The target is a SUF system Fe-S cluster assembly protein from Pseudomonadota: MNETLTPYIKKPEGADDKPIESGARPRTPEELRPDIVDALRTVYDPEIPVNIYDLGLIYNFEIDEDYFVDVSMTLTAPGCPVAETFPGIVENAVKSVVGVSDARVELTFDPPWTMDNMSEEAKLELGMI

The starting binder is a nanobody (VHH): QLQLVESGGGLVQPGGSLRLSCEASGFTVSSRAMYWYRQAPGKQRELVAMIRIAGFIYYADSVKGRFTISRDNAKNTVYLQMNSLRPEDTAIYYCVTTQGRGGRVTFYWGKGTPVTVSS

Predicted complex (target, then binder):
Amino acid sequence: MNETLTPYIKKPEGADDKPIESGARPRTPEELRPDIVDALRTVYDPEIPVNIYDLGLIYNFEIDEDYFVDVSMTLTAPGCPVAETFPGIVENAVKSVVGVSDARVELTFDPPWTMDNMSEEAKLELGMI
Amino acid sequence: QLQLVESGGGLVQPGGSLRLSCEASGFTVSSRAMYWYRQAPGKQRELVAMIRIAGFIYYADSVKGRFTISRDNAKNTVYLQMNSLRPEDTAIYYCVTTQGRGGRVTFYWGKGTPVTVSS
Repeated sequence: MNETLTPYIKKPEGADDKPIESGARPRTPEELRPDIVDALRTVYDPEIPVNIYDLGLIYNFEIDEDYFVDVSMTLTAPGCPVAETFPGIVENAVKSVVGVSDARVELTFDPPWTMDNMSEEAKLELGMI
Repeated sequence: QLQLVESGGGLVQPGGSLRLSCEASGFTVSSRAMYWYRQAPGKQRELVAMIRIAGFIYYADSVKGRFTISRDNAKNTVYLQMNSLRPEDTAIYYCVTTQGRGGRVTFYWGKGTPVTVSS
């Protein structure tokens, strides 16, 4: 039974209460950035109990003029069993943001991830600092 | 259900060694990341070492080169070998694991084993 290796999504408190009106794009692509970060923070690593954004797994994301999002990310270890499914979970989380037209995720292991990539808040929560 | 029982703590002189053991029940130690935490009096808990499912290991900078985490799957046990002990290593040491279900993560802590390093 492979119950501990599957990534999962923890929905933020109140995130589904006030949807942005569909079909409207009053924001520039840059203005979607906080919403995309919030979506990434709903995705958790199966081994380290930190969302993937605060874990430092998202190396970069860009939003183009057509509101297409390109995400570059890694995993906490090469050869992780979830490598085949994780990009799709992240892609779907980003696509769920109102105003995003599409999303693609590229997985890279260069540079390799280390525990030092975590945000300070995550390090404090895990007792590293 | 899920239980973690630490042992092997005690009083030791600076420069000495101790081996902590954590016997797990209710799960297999190879199926989850396993952690050693410590908490000194008046301080916040500190992550000391972690061994991941695939065998990748993390050490806090304060213990790197002196402490070694390992596991014995046949005994369902995780170890922390602590060498070159210093007074600042004095703390209660906890074996820890996590379980994720339904978007929640639960930390499971052992009862702890005290380590005192003093002359």

The site centers on the target loop Y44 to P49, with Y8, T76 to P81, W113, M115 and E125 to M128 around it. Numbering runs sequentially along each chain and follows no antibody scheme. All structures and binding effects here are computed, so experiments might show something different.

What does R104G, in the binder's CDR3, do to the starting design?

Prediction: The two are about level by the score, so the start is retained. The edit removes a long, positively charged side chain, but neither design can be placed reliably on the target, leaving no contacts to compare.

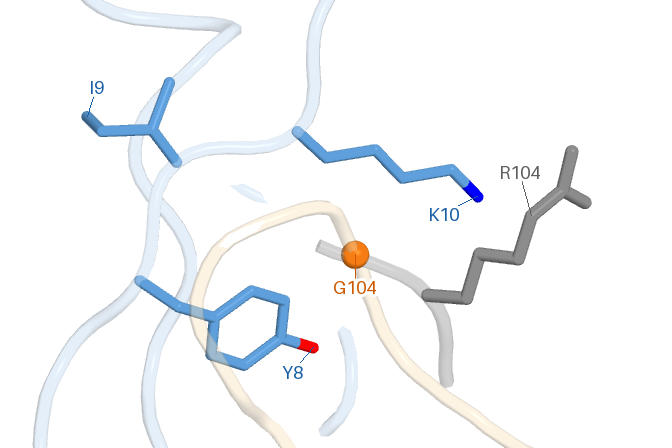
R104G near target Y8, I9 and K10, with the old side chain gray, the new one orange and target residues blue. These views use one predicted model apiece and draw its polar contacts as dashes; only those that persist from model to model count as bonds in the text.

How does the start fare with R32A in CDR1 and R52K in CDR2?

Prediction: The calculation disfavors this variant. One arginine shrinks to a methyl group and the other becomes a different cation. With no dependable pose and both edits made together, neither can be singled out.

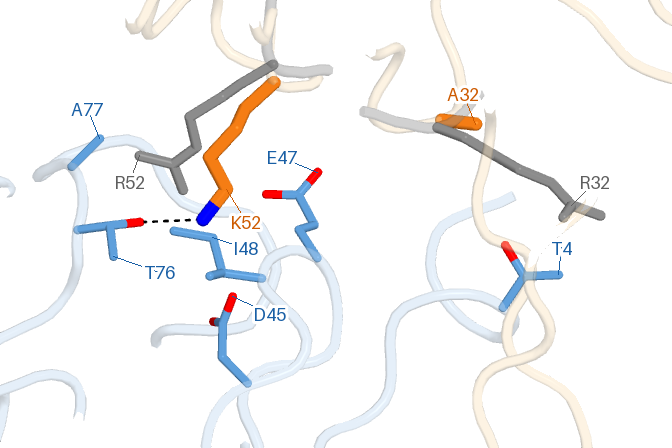
R32A and R52K with target D45, E47, I48 and T76.

What if the start instead receives S31T in CDR1 and G103R in CDR3?

Prediction: It is predicted to bind worse. Both edits add bulk, and G103R also trades flexibility for charge, but the binder's placement is too uncertain to show what matters.

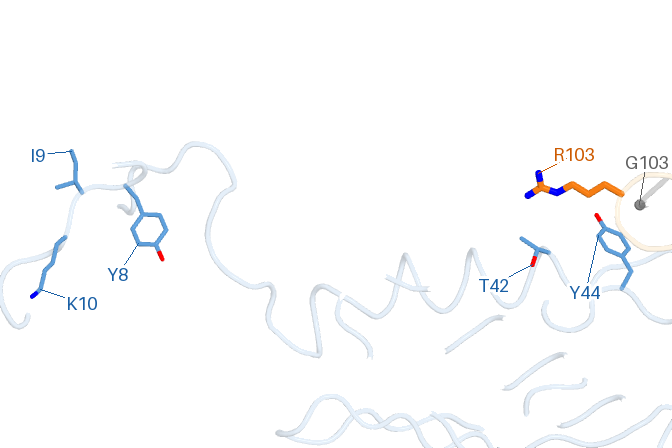
G103R beside target Y8, K10 and Y44.

What is the effect of R52H alone?

Prediction: This variant is inferior to the start by the score. Histidine is shorter than arginine and mostly uncharged, though no trustworthy contacts connect either property to the result.

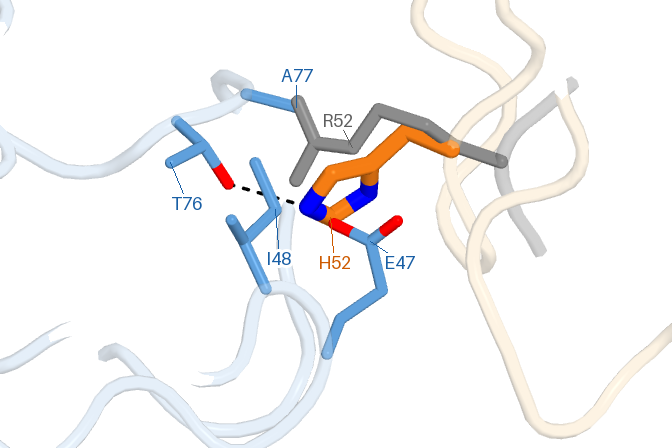
R52H with target E47, I48, T76 and A77.

How does pairing Q99V with R104G in CDR3 compare with the start?

Prediction: The pair is favored by the calculation and becomes the best design so far. The binder now takes a defined pose, in which G104 grazes target Y8 and V99 has no consistent target partner. Since R104G alone changes little, the gain appears to need Q99V, by itself or together with the glycine. The contacts do not explain it, although a branched valine might help shape the loop.

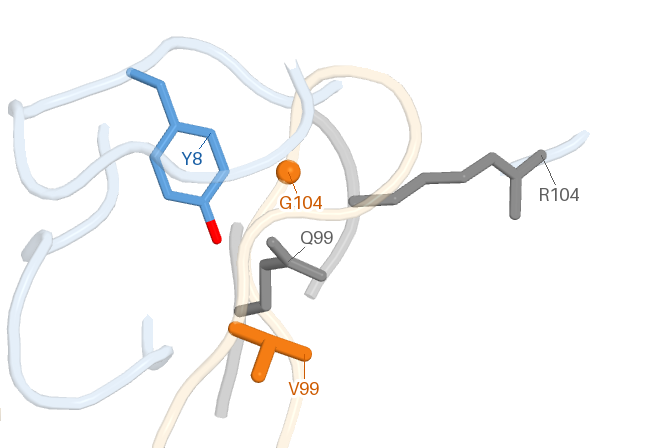
Q99V and R104G with target Y8.

Building on that design, what do A33N in CDR1 and V105M in CDR3 do?

Prediction: The variant is predicted to bind far worse, and its pose becomes unreliable. Beforehand, binder A33 rests against target E47, while V105 touches target Y8 and P49 and hydrogen bonds to Y8 through its backbone. Either larger side chain could disturb that fit.

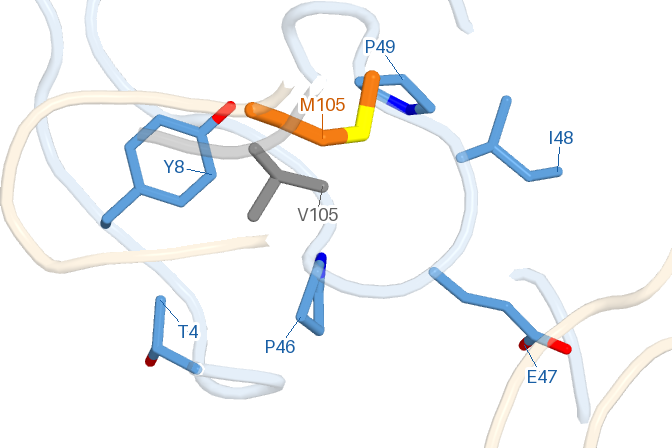
V105M, overlaid on the earlier design's pose, near target Y8, P46 and P49.

What happens with the conservative pair R52K and V105I?

Prediction: The calculation strongly disfavors it, and the binder no longer has a clear placement. In the best design so far, R52 forms a salt bridge with target E47 and hydrogen bonds to T76, including its backbone. Lysine may not reproduce that geometry, or isoleucine may fit poorly against target Y8 and P49. The two effects cannot be separated.

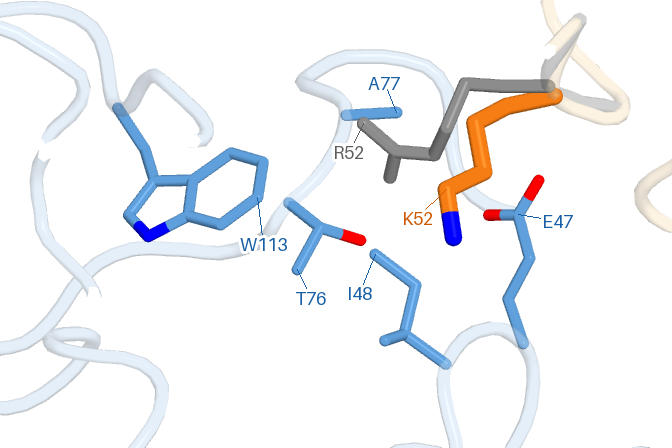
R52K, overlaid on the earlier design's pose, with target E47, I48 and T76.

How does V105P fare on its own?

Prediction: Proline is superior by the score and is carried forward. It gives up valine's backbone hydrogen bond to target Y8, but still lies against Y8 and P49 and now reaches Y44. Elsewhere, binder T98 gains packing and a hydrogen bond to the backbone of target E47, while R52 loses its packing on E47. Proline rings sit well against aromatic faces, which plausibly suits this tyrosine-lined patch, and a stiffer CDR3 may also help.

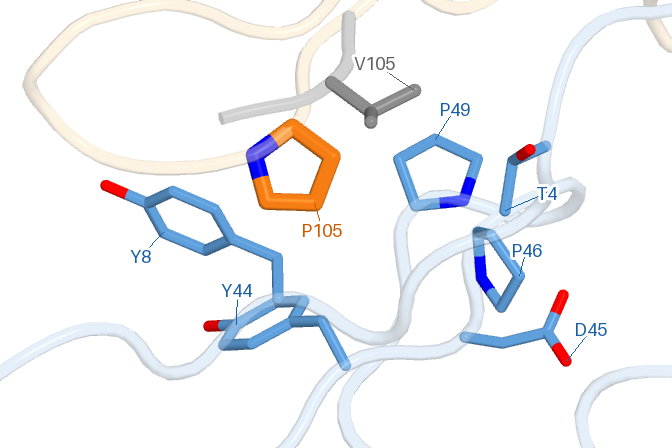
V105P among target Y8, Y44 and P49.

With P105 in place, what does R52T change?

Prediction: The calculation has no real preference, so R52 stays. Arginine's hydrogen bond to the target T76 backbone gives way to a glancing contact between threonine and E47, while binder F56 gains contact with target W113 and M115. These changes may offset one another, and a positive charge at 52 seems dispensable in this design.

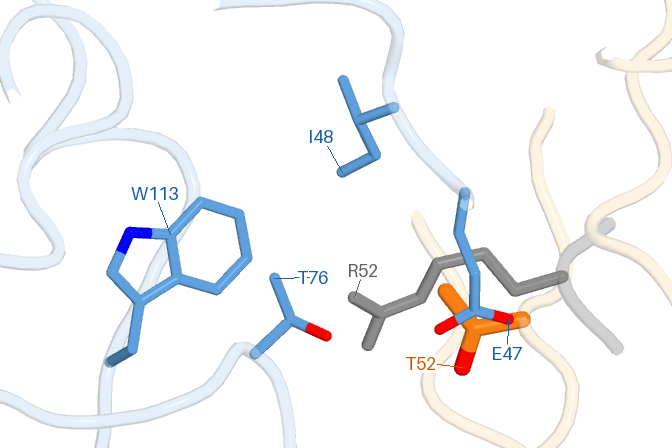
R52T near target E47, I48, T76 and W113.

What comes of introducing a large aromatic ring with P105W?

Prediction: The variant is predicted to bind about equally well, and proline is kept. Tryptophan retains target Y44 and P49 and exchanges Y8 for D45 and P46, while binder T98 loses its hold on E47. The broad ring may make up for those losses, and the position evidently has room for it.

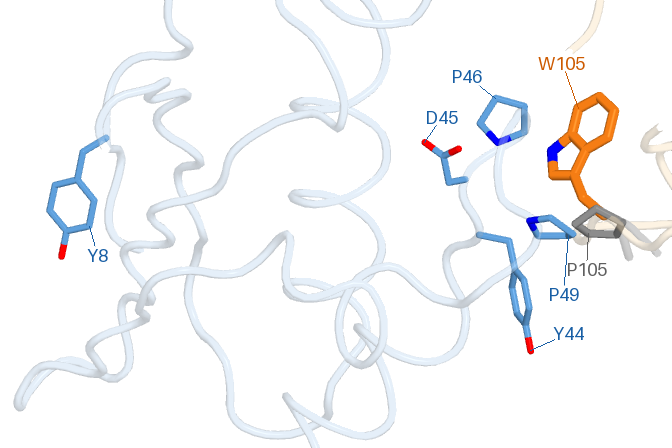
P105W with target Y8, Y44, D45, P46 and P49.

How does F107I, further along CDR3, compare with the best design so far?

Prediction: Isoleucine is inferior by the score. F107 lies against both target P49 and L126, whereas I107 makes no lasting contact, and binder T98 also loses its packing on E47. Hydrophobicity alone seems insufficient here, probably because touching both residues takes the reach of the phenyl ring.

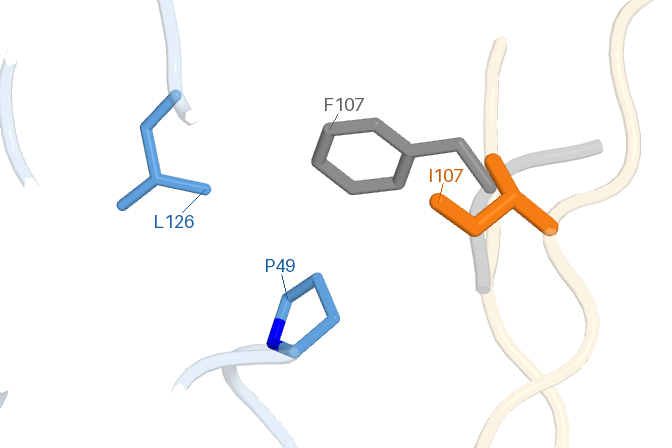
F107I with target P49 and L126.

What follows from A33R in CDR1 together with M50W in CDR2?

Prediction: This pair is heavily disfavored by the calculation, and no reliable pose remains. Before the edits, A33 meets target E47 and M50 sits against target I48 and M115. Arginine beside a glutamate may look attractive, but a salt bridge needs space, and tryptophan is bulkier and less adaptable than methionine. Crowding at either position is a plausible cause.

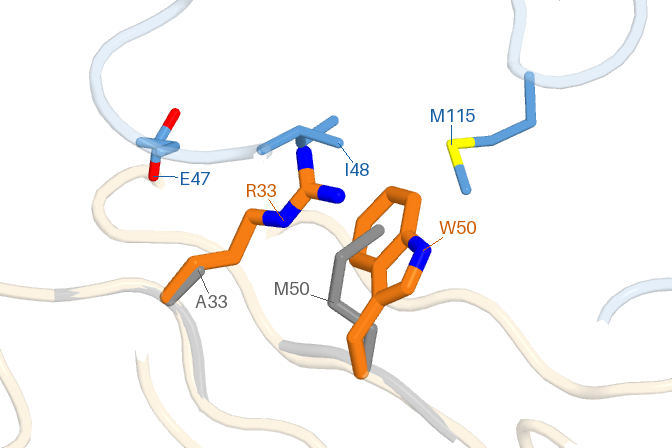
A33R and M50W, overlaid on the earlier design's pose, with target E47, I48 and M115.

Where does P105L rank?

Prediction: With leucine, the design is predicted to bind worse. The side chain touches target P46 and E47 in place of Y8, Y44 and P49. Binder R52 regains packing on E47 and T98 loses its contacts there. Tryptophan also loses those T98 contacts without penalty, so leaving Y44 and P49 is the likelier explanation.

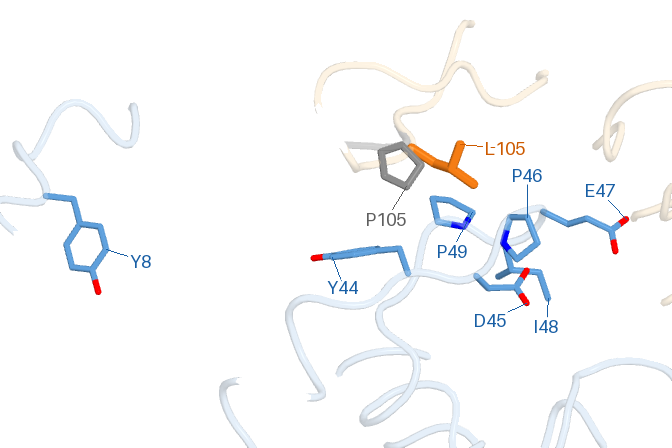
P105L near target Y8, Y44, P46, E47 and P49.

What does leucine do in CDR2, as R52L?

Prediction: The calculation favors it, making this the best design so far. Arginine's hydrogen bond to the T76 backbone is replaced by packing against target E47, I48 and T76. Neighboring binder residues gain contacts too: I53 with target P81, A54 with G79, and F56 with W113. Leucine probably suits I48 and the carbon portions of E47 and T76, letting CDR2 settle against the target. A nearby acid does not necessarily call for a basic partner.

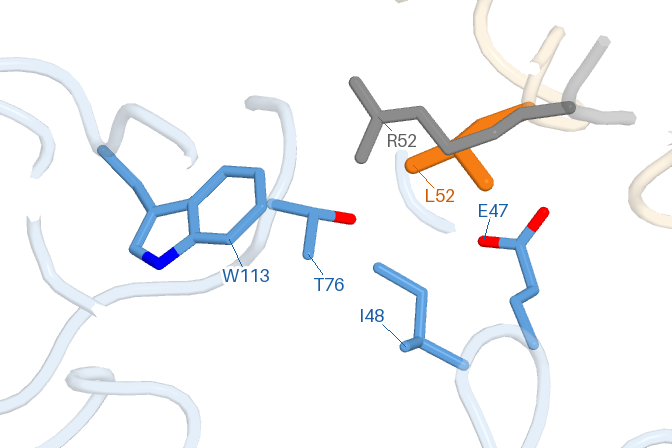
R52L among target E47, I48, T76 and W113.

How does that design respond to F56S, also in CDR2?

Prediction: It is essentially unchanged by the score, and F56 stays. Phenylalanine covers target W113 and M115, whereas serine only brushes T76, and binder A54 loses contact with G79. The contacts do not explain this tolerance, which suggests that some visible packing contributes little.

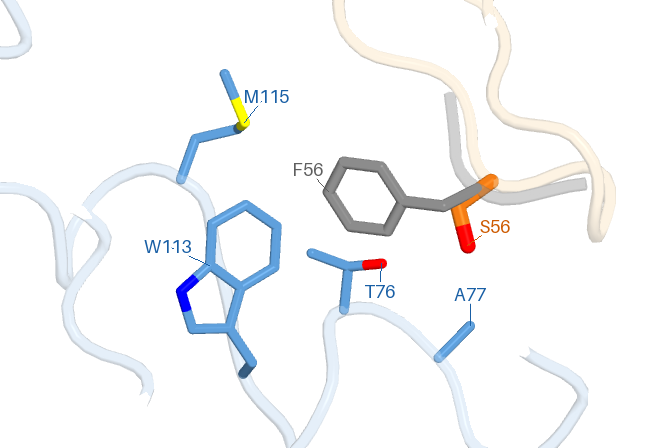
F56S with target T76, W113 and M115.

What is the effect of the single edit A33H?

Prediction: The variant is predicted to bind far worse and cannot be placed with confidence. Alanine's methyl group sits directly against target E47, likely leaving no room for an imidazole ring. This isolates position 33 and suggests that A33N and A33R contribute to the earlier losses, without clearing their partner edits.

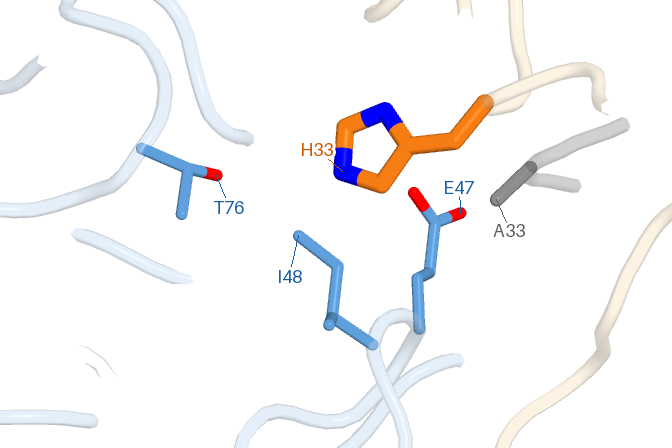
A33H beside target E47, I48 and T76.

The best design overall carries R52L, Q99V, R104G and V105P. It is far superior to the start by the score and has a confidently modelled interface.

Its sequence is: QLQLVESGGGLVQPGGSLRLSCEASGFTVSSRAMYWYRQAPGKQRELVAMILIAGFIYYADSVKGRFTISRDNAKNTVYLQMNSLRPEDTAIYYCVTTVGRGGGPTFYWGKGTPVTVSS

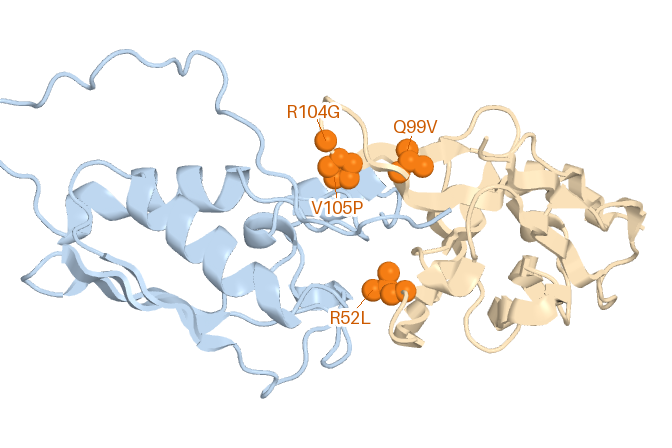
The final complex, with the target pale blue, the binder pale orange and side chains that differ from the start as orange spheres.

For this target, the predictions favor a binder that surrounds the Y44 to P49 loop with well-fitted, largely nonpolar side chains. Beside target E47, they favor a small alanine at binder position 33 and leucine at 52. At 105 they favor a ring that meets target Y44 and P49, either proline or tryptophan, and at 107 a phenylalanine reaching P49 and L126. Valine at 99, tested alongside G104, appears to help indirectly, while F56 can give way to serine.

The modelled interface also includes hydrogen bonds from binder Y35 and T98 to the target E47 backbone, and from framework Y37 and L47 to the backbone of target L126 and G127. Binder M50 and Y58 rest on target M115. None of these positions is tested alone, so their individual worth is unknown. The predictions argue against enlarging position 33, placing leucine at 105 or replacing the ring at 107 with isoleucine, and they give no support to histidine or lysine at 52.